# Tuning a minibinder against a YbjN domain protein

An arginine projects from a β-strand at one side of the binding site on our target, a YbjN domain-containing protein from Actinomycetota. The site continues past glutamate-rich loops to a helical face bearing leucine, phenylalanines and more arginines.

Target sequence: MDDAPPLTPQQRSAVQTLITDWLAARLADNPVLASVEYDADPSLNQHRWLARLLGEEKESIMLHFTLKQRMVHFETYVLAQPEENHAAFYEYFLRRNRKLAGAAFSIGHEDAVYLTGALPAAEVNEATLDRILGTFWVAVEDCFQPALRIGFASRFKK

Starting minibinder, 73 residues: MKFDIKELKGLTAEEAENLYFQFLDFGKFLGKSKEEAEELFKKFAKKYSAEEIKKAYKKNSSEVLKFILELLK

Computed backbone of the complex, before any changes:
């Protein structure tokens, strides 16, 4: 599996700078982006950004970016495992995956639902980052309340 | 009256904000106003010790959600 070679240190530094600068610009001009936190782990040779997006249906969407050796990974926690209707709940997300490109809902830690994706680091630019941010925001916004109504149905209509 | 959500019982500011927004989200789902959900968050912060909050948060968001749903009953 060597179709996408690792970035040189210079290429990697350029991608790190690009993501950092792009987020800073979006903080200034996109009211949906409320905050950004940057964290580097030299022991793992990784860079991480934690971007908090504000939504109407889900108040806070925490989007994680992780720059690794070859890939940039994107992830957001969507919703905890349901209290009921497990099959219908997870099927709902599977059906929505058909409308996504470059990302998918999946079951993660503690059977919670996450939206995840990855992109070769060499393909990262402002346009692909803008697309990722928009895709994640819209996908989470579209699914959050309907998923709650399926998986937490007994609590609805209080 | 604003409570300080940036420093809640040993959580990072990010973790505390995540808990706060979860109260808002589930409050909204259950028909609570923002003010009602914020009041429940304050009760949560008073009811549980720092150790309980941190332990539940470390395990996963599912344990945190259980606390929220119990308080919103």

All structures and binding outcomes here are computed, and none has been checked by experiment.

The binder uses mainly helices 1 and 4. On helix 1, E17, N18 and F21 gather around that strand arginine, target R52, while F26, F29 and L30 meet the target's helical face. On helix 4, L65 and L69 lie against target F152.

## E14V/D25V/S62N

This candidate is predicted to bind far more weakly than the start. Binder E14 and D25 each sit near a target glutamate, but D25 also hydrogen-bonds to the backbone of target E59, which valine's side chain cannot do. Binder S62 only grazes the target. No reliable placement emerges, and the three effects cannot be separated.

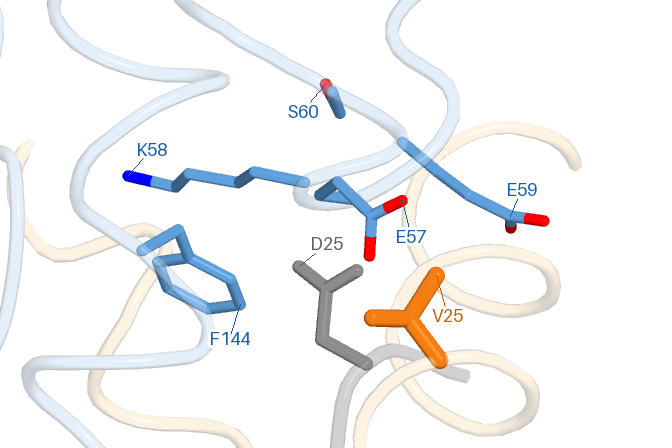
D25V beside target K58, E59 and F144, with the old side chain gray, the new one orange and target residues blue. Only one of the repeated predictions is pictured each time, with dashes for its possible hydrogen bonds; a bond that most other predictions lack is treated as absent in the text.

## Q22E

Computed binding goes up with Q22E. The helix 1 glutamine has no lasting partner, and the glutamate merely brushes target Y77, so the contacts do not really explain the gain. This becomes the current lead.

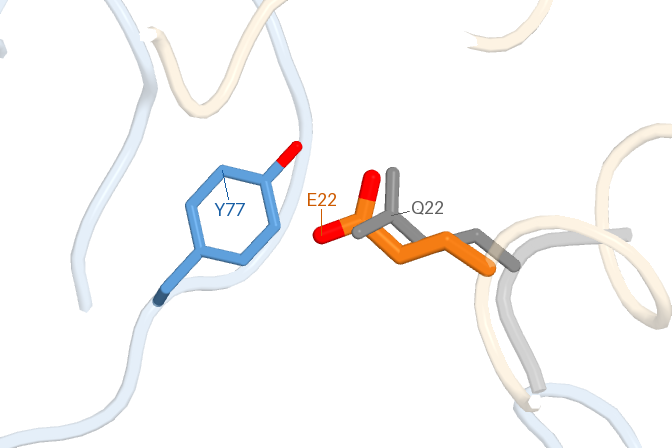
Q22E near target Y77.

## E17P

E17P scores far below the current lead. The glutamate forms a salt bridge with target R52, whereas the proline variant cannot be placed with confidence. Proline removes both the charge and a backbone NH, so it may also disturb helix 1.

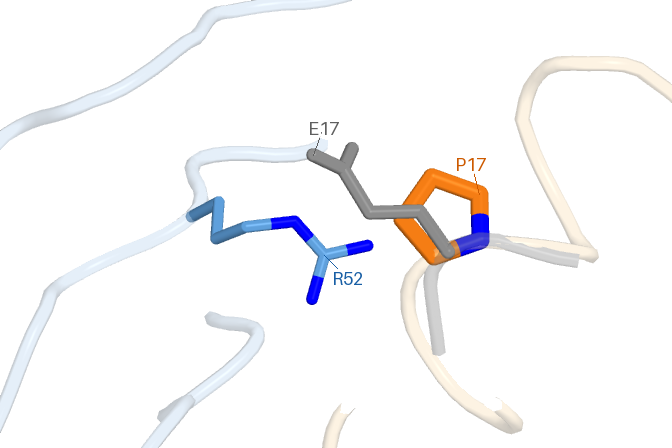
E17P, laid onto the earlier pose, with target R52.

## L69Q

L69Q is predicted to destabilize the complex severely. The helix 4 leucine rests against target R155, and with glutamine no convincing arrangement appears. Arginine has a long hydrocarbon stem, which may prefer a nonpolar neighbor to an amide.

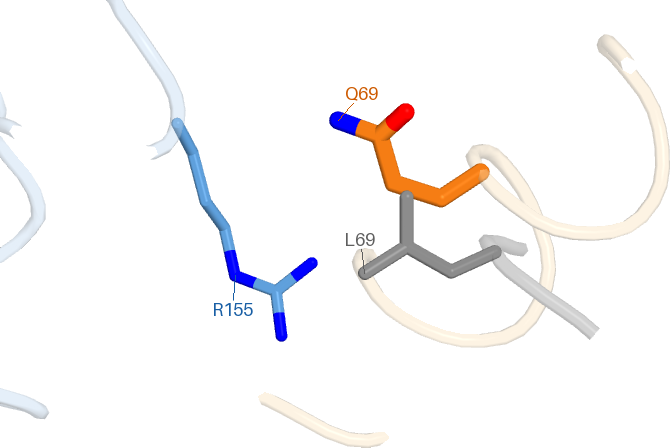
L69Q beside target R155.

## F21M

With F21M, computed binding drops sharply. The ring lies against target R52, E59 and S60, while the methionine variant has no dependable binding mode. A flexible chain probably cannot replace that broad, flat surface.

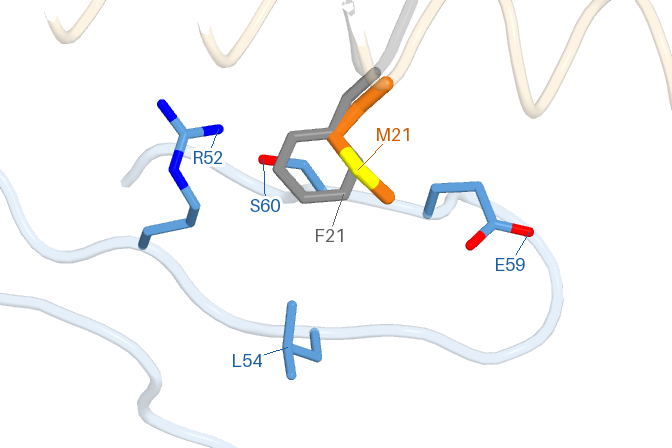
F21M, overlaid on the earlier pose, with target R52, L54, E59 and S60.

## N18T/F21I/F29W

This combination is a much poorer predicted binder. It alters binder N18, hydrogen-bonded to target R52, the neighboring F21 ring, and binder F29, nestled among target L148, F152, R155 and F156. The resulting complex is uncertain. β-branched residues in helix 1 or an oversized indole could be responsible.

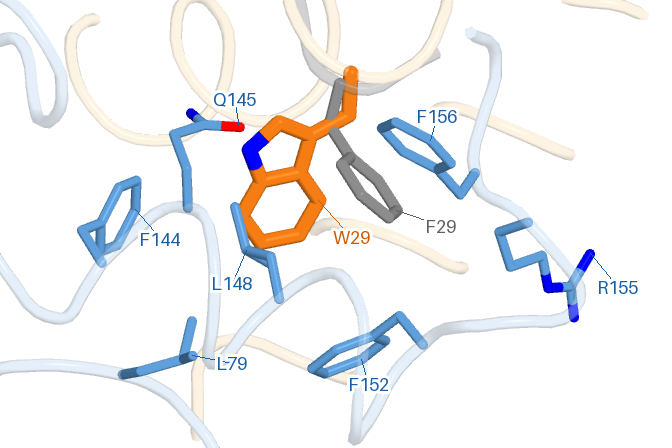
F29W, overlaid on the earlier pose, among target L148, F152, R155 and F156.

## E17L/S49T/L71V

Computed binding falls steeply for E17L/S49T/L71V, and the binder's position is left unresolved. Binder S49 and L71 have no steady partners, which makes the change at E17, beside target R52, the natural suspect. Effects of the other two on the fold remain possible.

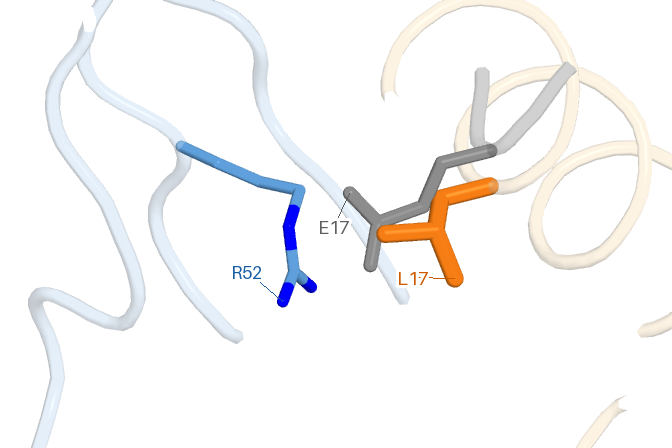
E17L next to target R52.

## S61V

S61V is predicted to bind more weakly. The helix 4 serine lightly touches target Y77 and A80, and valine presses more firmly on Y77. The added contact does not explain the loss, though a small polar residue may better suit the start of this helix.

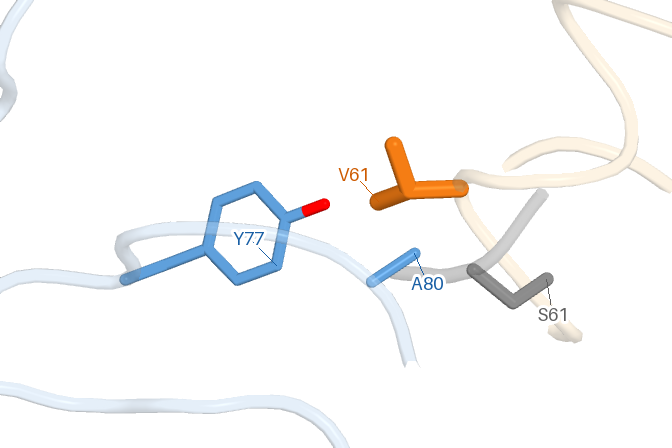
S61V with target Y77 and A80.

## L65R

L65R scores below the current lead. Arginine keeps the leucine's contact with target F152 and adds target A80, while binder L69 also reaches F152. Putting a charge on this nonpolar patch plausibly costs more than the extra contact returns.

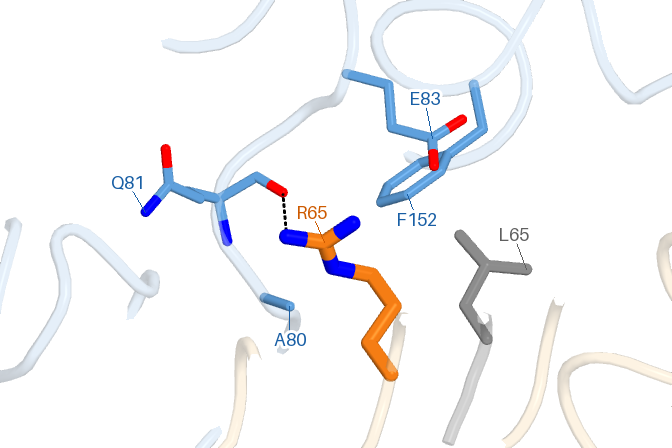
L65R with target A80, Q81, E83 and F152, the old binder laid onto the new pose.

## E22R

E22R is a far poorer predicted binder. Glutamate only skims target Y77, and the arginine variant gives no trustworthy complex to inspect. Glutamate outranks both glutamine and arginine, suggesting a preference for negative charge that the contacts leave unexplained.

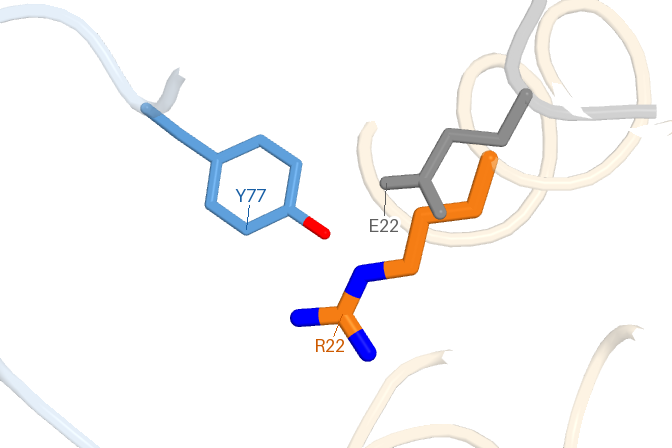
E22R near target Y77.

## E17W/F29I/N60W

Together these substitutions are predicted to destabilize the complex greatly. In the current lead, binder E17 pairs with target R52, F29 sits on the target's helical face, and loop residue N60 hydrogen-bonds to target Y114. All three change shape substantially, and without a credible model none can be singled out.

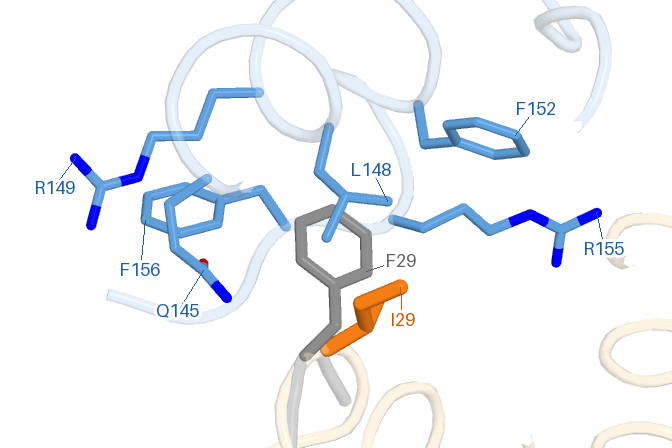
F29I, overlaid on the earlier pose, among target L148, F152, R155 and F156.

## E17R

Computed binding goes far down with E17R, and no clear docking arrangement remains. A positive side chain replaces the acidic partner of target R52, so repulsion is a reasonable inference. Every candidate replacing E17 so far fares badly, whatever the new charge, so losing glutamate may itself matter.

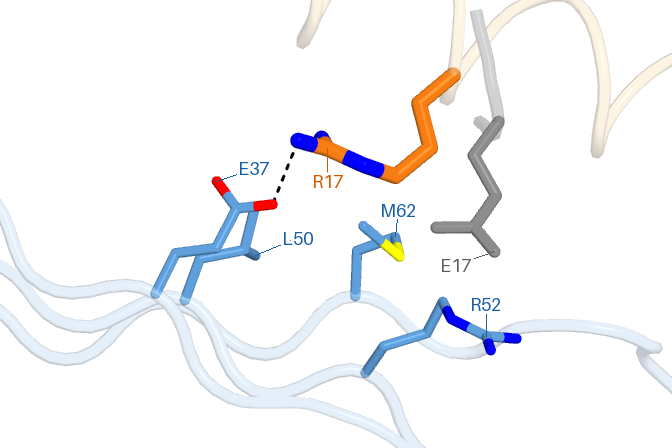
E17R with target E37, L50, R52 and M62.

## K28R/S62R/L71V

This candidate is predicted to bind more tightly, and all three substitutions carry forward. Binder R28 preserves the lysine's salt bridge to target E59 and its hydrogen bond to the E56 backbone. Binder R62 trades the serine's contact with target F152 for a hydrogen bond and close contact with target Q81, while binder F26 picks up F152. Binder V71 stays off the interface. Position 62 changes most visibly, but its contribution is not isolated.

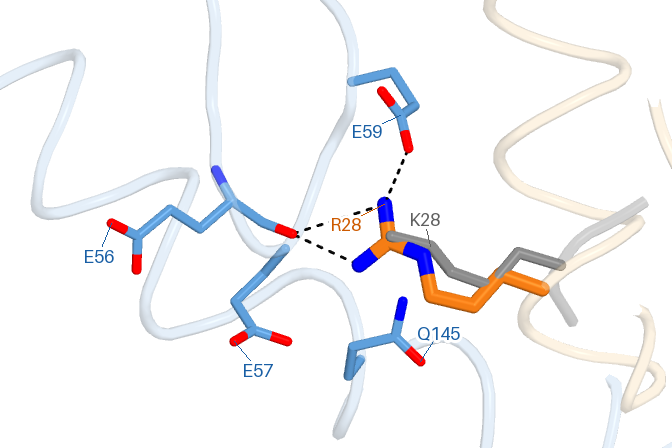
K28R with target E56, E57, E59 and Q145.

## L69F

L69F is predicted to stabilize the complex and joins the current lead. Where leucine meets only target R155, phenylalanine also reaches target E83 and F152, and binder L65 gains target A80. A larger nonpolar surface seems to suit this spot, consistent with the result for glutamine.

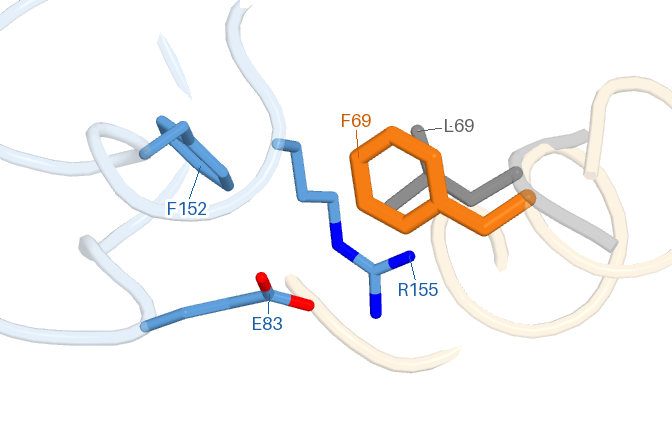
L69F with target E83, F152 and R155.

## F29Y

Computed binding goes down with F29Y. Tyrosine hydrogen-bonds to target E57 and meets target F144 and Q145, keeping L148 and F156 but leaving R149, F152 and R155. Binder F26 and L30 gain target F156 while losing F152 and R155, respectively, and binder L24 loses target E59. Satisfying the hydroxyl apparently draws helix 1 out of a better fit.

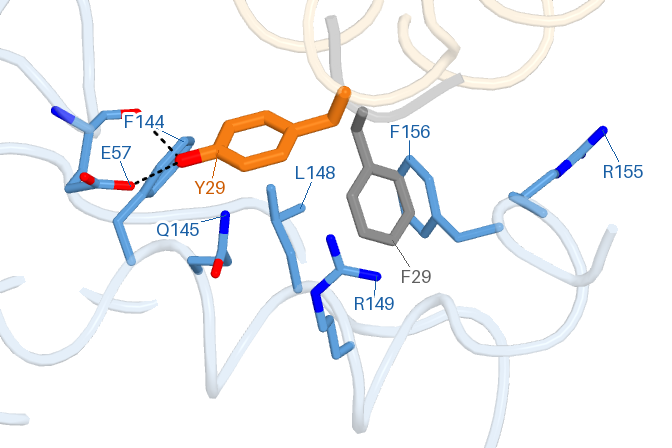
F29Y among target E57, F144, Q145, L148 and F156.

## N18Q/Y57K/L65V

N18Q/Y57K/L65V is a better predicted binder, and the set is kept. Binder Q18 exchanges the hydrogen bond to target R52 for contact with target M62 and Y77. On helix 3, K57 lies against target E110, which tyrosine only grazes, and offers a complementary charge. Binder V65 retains target F152 but gives up A80.

Elsewhere, binder E14 leaves target E37 and hydrogen-bonds to target H64, and binder N60 bonds to target Q81 and D111. Binder E17 loses its salt bridge to target R52, so that pairing appears dispensable in this arrangement. No single substitution can take the credit.

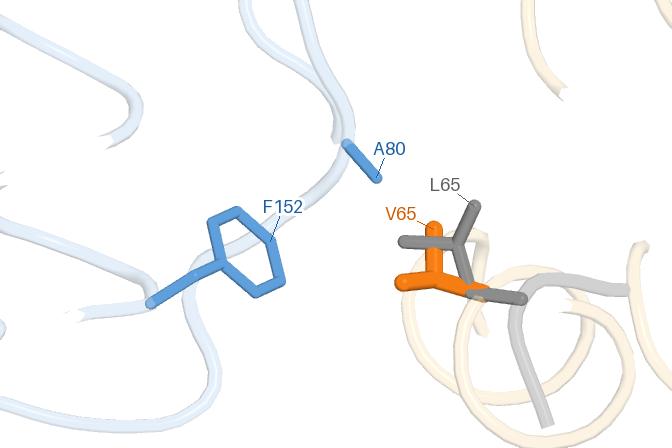
L65V with target A80 and F152.

## The resulting design

The best design carries N18Q/Q22E/K28R/Y57K/S62R/L65V/L69F/L71V and is predicted to bind far more tightly than the start, with a confidently modelled interface.

Final sequence: MKFDIKELKGLTAEEAEQLYFEFLDFGRFLGKSKEEAEELFKKFAKKYSAEEIKKAKKKNSREVVKFIFEVLK

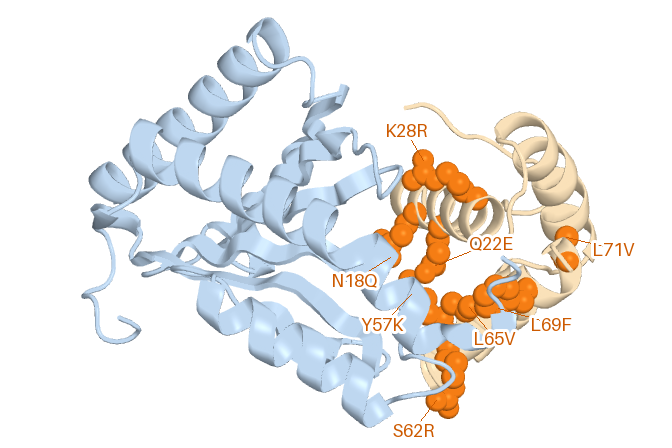
The whole final complex, with the target pale blue, the binder pale orange and side chains that differ from the start as orange spheres.

## What this target wants from a binder

The predictions favor phenylalanine at binder positions 21, 29 and 69. F21 covers target R52, E59 and S60, while F29 and F69, supported by nonpolar F26, L30 and V65, cover the target's helical face around F152 and R155.

Around these they favor matched polar groups. Binder D25 and a basic residue at 28 hold the target's E56–E59 loop, and binder E14 and E22 end up hydrogen-bonded to target H64 and Y77, with Q18 also against Y77. Binder K57, N60, a small polar S61 and R62 engage the target loops around Q81 and E110, although several of these are tested only in combination.

The predictions argue against replacing binder E17, even though its salt bridge eventually disappears. They also disfavor methionine at 21, arginine at 22 or 65, tyrosine at 29, valine at 61 and glutamine at 69. New contacts alone do not ensure better computed binding, particularly when they bring charge onto a nonpolar patch or displace an aromatic ring from its neighbors.